Researcher: The target is a DUF4440 domain-containing protein from Cytophagales: MTAIQEVEQLERQRFAAQISKDYAVLEKIFADDLVYTHSNGHQDSKASYIASIRAGQSRYDQVDIEALSIRPYNDERTALVNGTVRIDLGPGPDGQPLTTRIKYAVVYIKNPQGWQLVLWHAQKQAS

The starting nanobody, numbered sequentially along its chain, is: QVQLQESGGGLVQAGGSLRLSCAASGNLSDFLFIGWYRQAPGKEREFVAGISYHFDLDADSVKGRFTISRDNAKNTVYLQMNSLKPEDTAVYYCAARSARSGRSYWGQGTQVTVSS

Modeller: All structures and mutation effects here are inferred from a prediction model's scoring of the interface, not measured.

Researcher: What happens with Ala95→Ser / Arg100→Gly / Ser104→Arg in CDR3?

Modeller: The variant is inferior by the score, so the starting sequence remains the working design. Positions 95 and 104 rest against the target's Pro93 before and after, and position 100 has no stable contact either way. The contacts don't explain the loss.

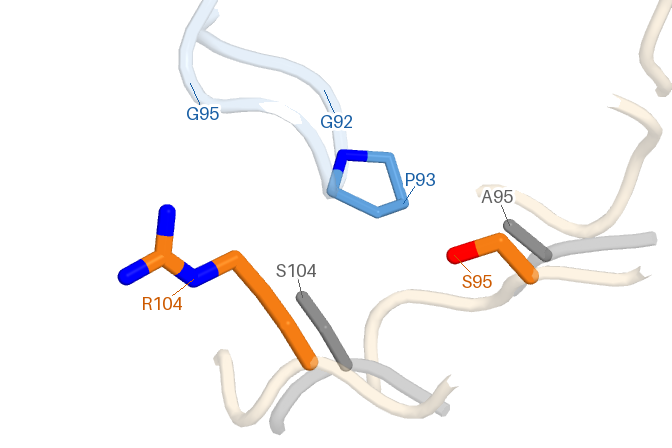
Ser104→Arg and Ala95→Ser near the target's Gly92, Pro93 and Gly95, with old side chains gray, new ones orange and target residues blue. Each close-up shows one of several predicted models, with close polar atoms joined by dashes; only those that persist from model to model count as bonds in the text.

Researcher: And Arg100→Val alone?

Modeller: Predicted binding is essentially unchanged, and the mutation is not kept. Neither side chain settles against the target, so the positive charge seems dispensable.

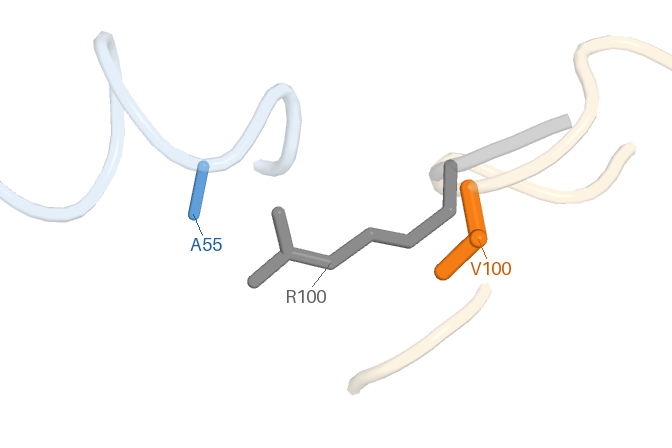
Arg100→Val, shown with the target's Ala55.

Researcher: What about Arg100→Lys?

Modeller: It is level by the score, and Arg100 stays. Lysine retains the charge but also finds no lasting partner, as expected of a position outside the interface.

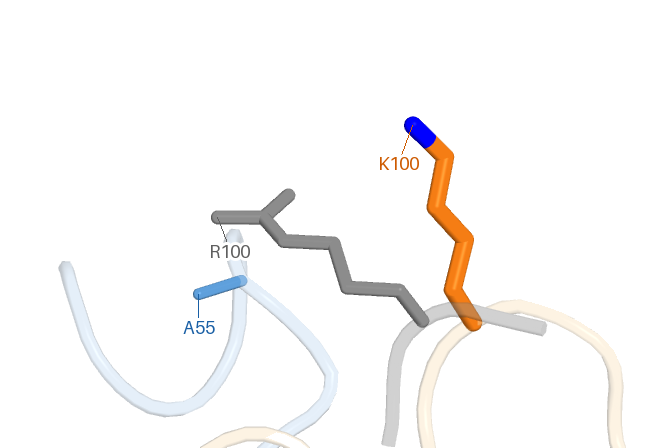
Arg100→Lys, shown with the target's Ala55.

Researcher: How does Leu57→Ser / Arg97→Ala / Arg100→Phe fare?

Modeller: It is a poorer predicted binder and is dropped. In CDR2, Leu57 lies against the target's Leu89, Leu98 and Thr100, and the small, polar serine gives up all that packing. Ala97 touches the target's Pro93 but loses arginine's hydrogen bond to the Pro91 backbone, while Phe100 only grazes the target's Ala55. Either loss could be responsible.

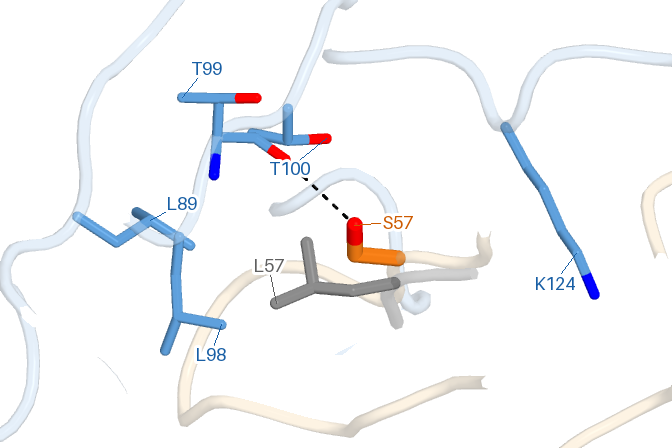
Leu57→Ser beside the target's Leu89, Leu98, Thr99 and Thr100.

Researcher: What does Tyr53→Phe / Ala95→Gly do?

Modeller: The score hardly moves, and neither mutation is kept. In CDR2, Phe53 retains the backbone hydrogen bond to the target's Asn40 and the packing on Gln57, but leaves His42 and Ser52. Gly95 mostly loses touch with the target's Pro93, while the binder's Ser104 gains a hydrogen bond to that proline's backbone, which may compensate.

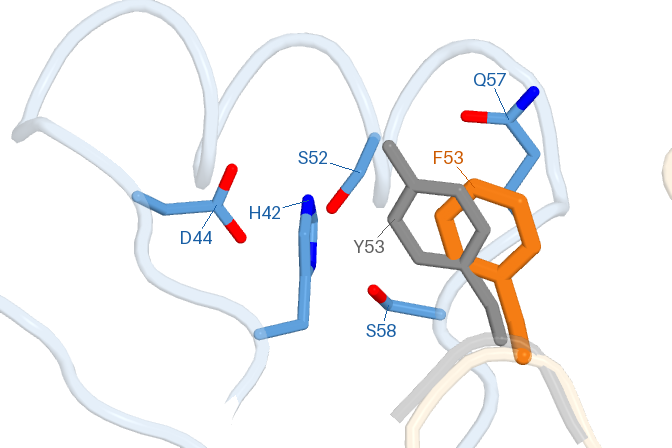
Tyr53→Phe among the target's His42, Asp44, Ser52 and Gln57.

Researcher: How about Asp58→Tyr / Ala99→Arg?

Modeller: The pair is predicted to strengthen binding and enters the working design. In CDR2, position 58 trades a salt bridge with the target's Lys124 for packing on its terminal Ser127, to which the binder's Gly64 and Thr67 now form hydrogen bonds. In CDR3, Ala99 scarcely reaches the target, whereas the long arginine hydrogen-bonds to its Ala55 backbone and lies along Gly56 and Gln57. Both mutations extend the interface, so the credit can't be divided.

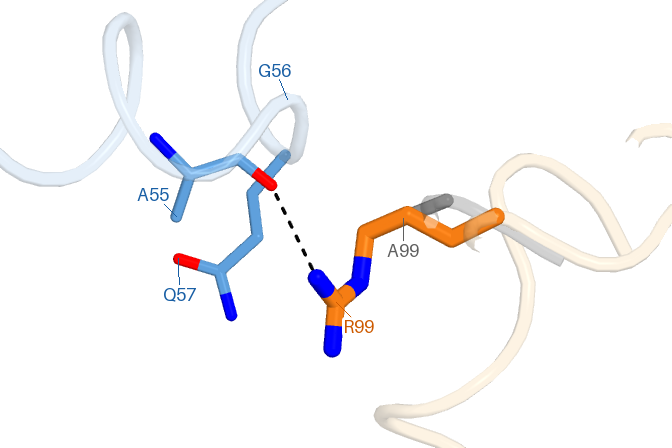
Ala99→Arg beside the target's Ala55, Gly56 and Gln57.

Researcher: What comes of Leu32→Phe in CDR1?

Modeller: It makes no real difference by the score, so Leu32 stays. Leucine packs against the target's Arg59, and the larger ring also reaches Leu89, Gly90 and Leu98. Touching more of the target brings no evident benefit here.

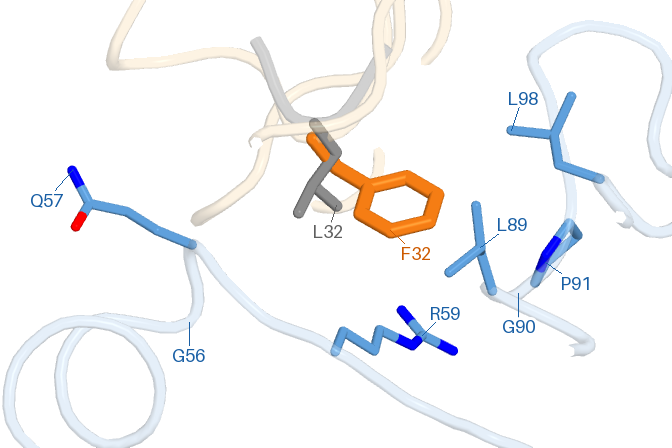
Leu32→Phe near the target's Arg59, Leu89, Gly90 and Leu98.

Researcher: And His54→Lys / Arg97→Trp?

Modeller: This variant is inferior by the score and is set aside. In CDR2, His54 hydrogen-bonds to the target's His38 and Ser58. Lysine bonds to Tyr49, Ser58 and Tyr60, and the backbone pairing with Asn40 survives. Trp97 rests on the target's Pro93 but loses the hydrogen bond to Pro91. That lost bond may be the cost, or a positive charge may suit the pocket around position 54 poorly.

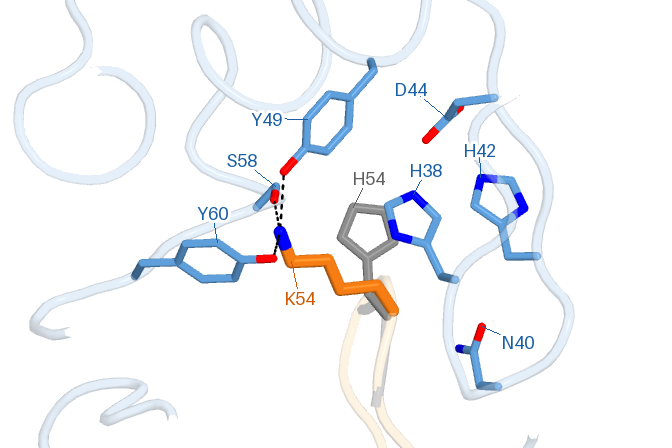
His54→Lys among the target's His38, Asn40, Tyr49, Ser58 and Tyr60.

Researcher: What is the effect of Asp56→Lys / Ser104→Asp?

Modeller: It is predicted to weaken binding greatly and is not kept. In CDR2, Lys56 retains the backbone hydrogen bond to the target's Gln125 and now presses on Asn40, with its charge reversed. Asp104 still touches the target's Pro93 but brings a negative charge toward the neighbouring Asp94, which loses its hydrogen bond with the binder's Tyr37. Either change could plausibly hurt.

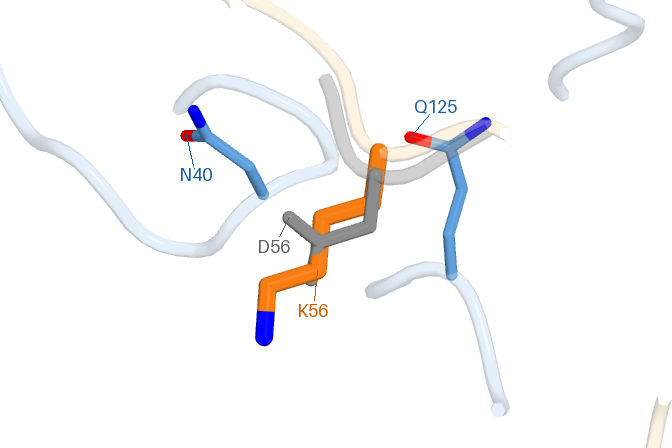
Asp56→Lys beside the target's Asn40 and Gln125.

Researcher: What about Ser52→Phe in CDR2?

Modeller: This is a better predicted binder and becomes the working design. Serine only brushes the target's Leu89, while phenylalanine packs against both Leu89 and Arg59, probably filling a gap with nonpolar surface. The loop adjusts too: the binder's Tyr53 gains hydrogen bonds to the target's Asp44 and Ser52 but loses its backbone bond to Asn40, and His54 stops bonding to the target's His38 and Ser58.

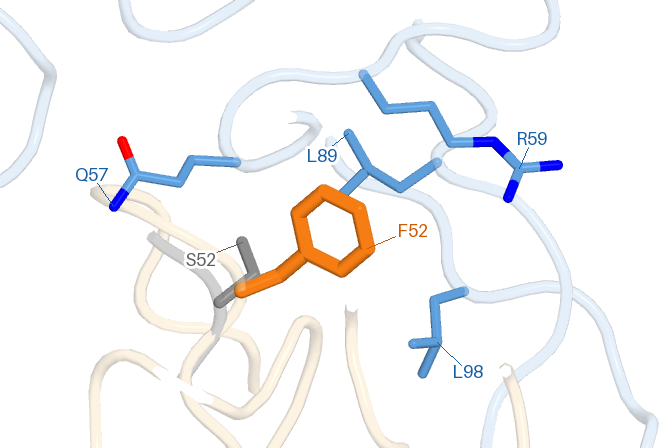
Ser52→Phe beside the target's Arg59 and Leu89.

Researcher: And Phe33→Val in CDR1?

Modeller: The two designs are comparable by the score, and Phe33 stays for now. Valine touches the target's Pro93 and Leu98 just as phenylalanine does, suggesting that a small hydrophobic side chain is enough.

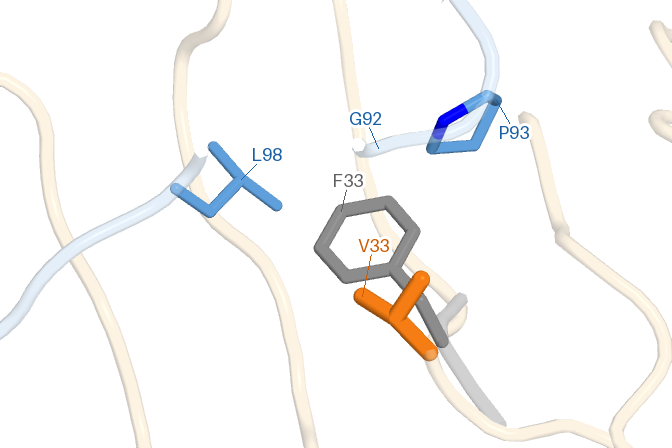
Phe33→Val beside the target's Pro93 and Leu98.

Researcher: How does His54→Lys / Leu57→Ser / Arg99→Thr turn out?

Modeller: It is a far poorer predicted binder and is discarded. The model cannot place it reliably on the target, so its contacts are unknown. Three anchors change at once: His54 at the target's Asn40 and His42, Leu57 on the Leu89 patch, and Arg99 at the Ala55 backbone. None can be blamed individually.

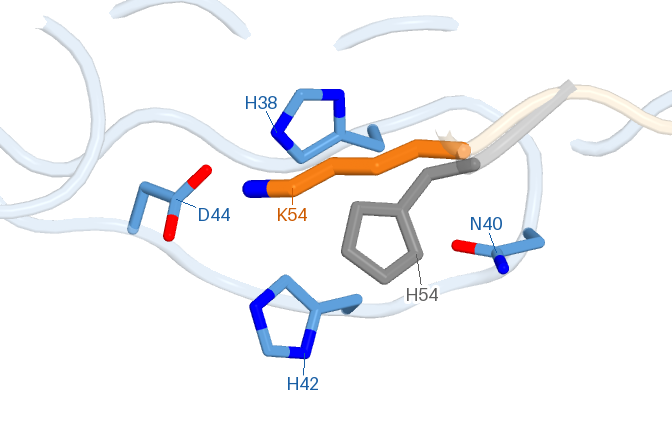
His54→Lys, laid onto the earlier design's pose, near the target's His38, Asn40, His42 and Asp44.

Researcher: What does Leu57→Thr do alone?

Modeller: It is predicted to weaken binding, so Leu57 stays. Threonine gains a hydrogen bond to the backbone of the target's Thr99 but loses the packing on Leu89, Leu98 and Thr100. One polar bond apparently cannot replace that hydrophobic cover, which also fits both variants carrying Ser57.

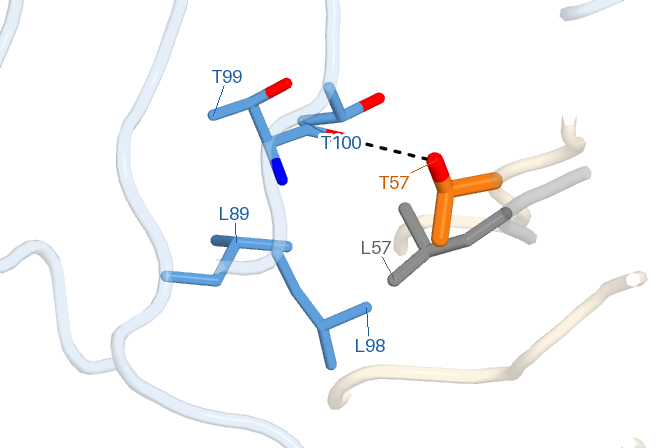
Leu57→Thr beside the target's Leu89, Leu98, Thr99 and Thr100.

Researcher: What happens with Phe33→Val / His54→Glu / Arg97→Lys?

Modeller: The combination is superior by the score, and all three join the working design. His54 sits against the target's His38, Asn40 and His42. Glutamate hydrogen-bonds to Ser58 and Tyr60, whose hydroxyls suit a carboxylate, and its backbone bonds to Ser39 and Asn40. Lys97 preserves the bond to the target's Pro91 backbone without arginine's close approach to the like-charged Arg59. Val33 still touches the target's Pro93. Since that mutation is neutral alone, the gain probably comes from Glu54, Lys97 or both.

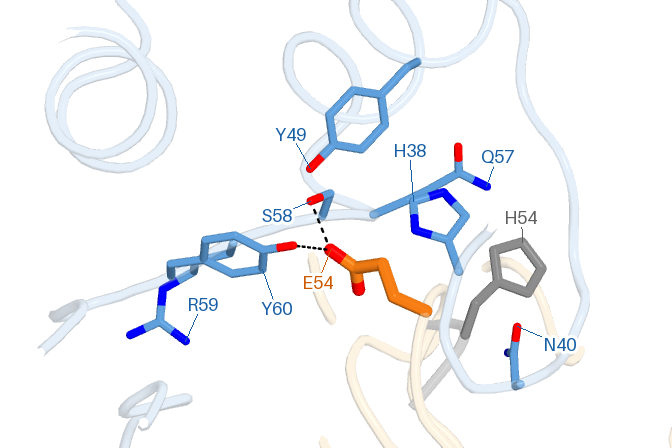
His54→Glu among the target's His38, Asn40, Ser58 and Tyr60.

Researcher: And Phe52→Leu?

Modeller: Predicted binding stays about the same, and Phe52 is retained. The ring packs on the target's Leu89 and Leu98, whereas leucine only skims Asn40 and Leu89. Meanwhile, the binder's Val33 reaches Leu98 and Glu54 gains a hydrogen bond to the target's His38, perhaps offsetting the loss.

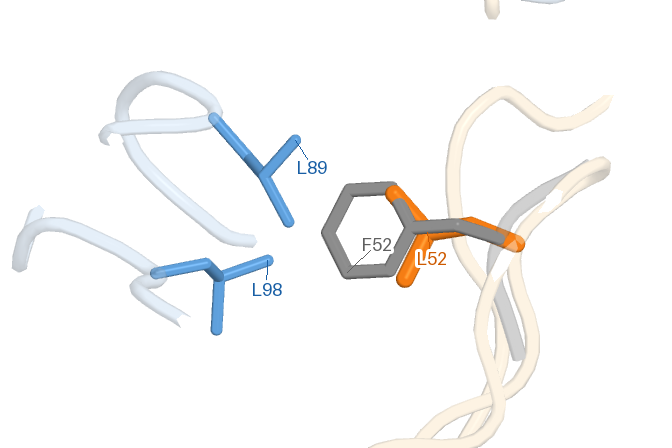
Phe52→Leu beside the target's Leu89 and Leu98.

Researcher: What about Asp56→Tyr?

Modeller: It is far inferior by the score, so Asp56 stays. Aspartate has little contact with the target's Asn40, while tyrosine packs against it and makes a backbone hydrogen bond to Gln125. The binder's Tyr53 loses its bonds to the target's Asn40 and His42, and Phe52 leaves Leu98. Both replacements at position 56 add bulk and remove a negative charge, so crowding or the missing charge may explain their results.

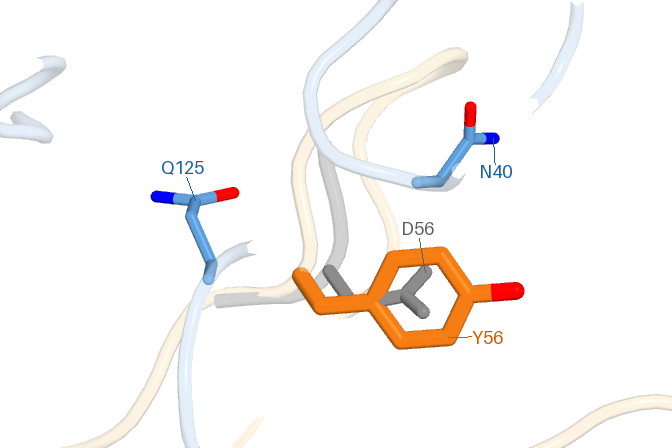
Asp56→Tyr beside the target's Asn40 and Gln125.

Researcher: Which design is best overall?

Modeller: The one carrying Phe33→Val / Ser52→Phe / His54→Glu / Asp58→Tyr / Arg97→Lys / Ala99→Arg. It is a far better predicted binder than the start, with a confidently modelled interface: QVQLQESGGGLVQAGGSLRLSCAASGNLSDFLVIGWYRQAPGKEREFVAGIFYEFDLYADSVKGRFTISRDNAKNTVYLQMNSLKPEDTAVYYCAAKSRRSGRSYWGQGTQVTVSS

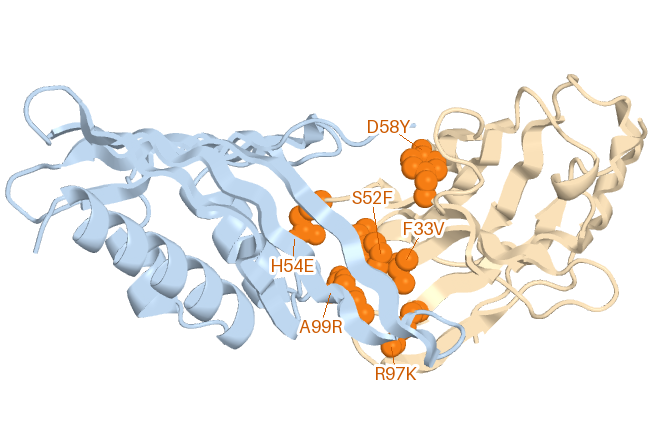
The final complex, with the target pale blue, the binder pale orange and side chains that differ from the start as orange spheres.

Researcher: What does this target want from a binder?

Modeller: The predictions favor hydrophobic CDR2 side chains over the target's Leu89 and its neighbours: Leu57, Phe55, which is never varied, and phenylalanine or leucine at 52. Beside them, Tyr53 and Glu54 supply hydrogen bonds to the target's Asn40, His42, Asp44, Ser58 and Tyr60.

The target's Pro93–Asp94 loop is cradled by the binder's Val33, Tyr37, Ala95, Ser104 and Trp106, and a long hydrogen-bond donor at 97 reaches the Pro91 backbone. Tyr58 and Arg99, favored as a pair, extend the interface to the target's Ser127 and Ala55.

The predictions argue against small polar residues at 57 and against replacing Asp56 with something bulky. Lysine at 54 is suspect, though never tried alone. Binder positions 32, 33 and 100 tolerate the single substitutions tried but gain nothing from them.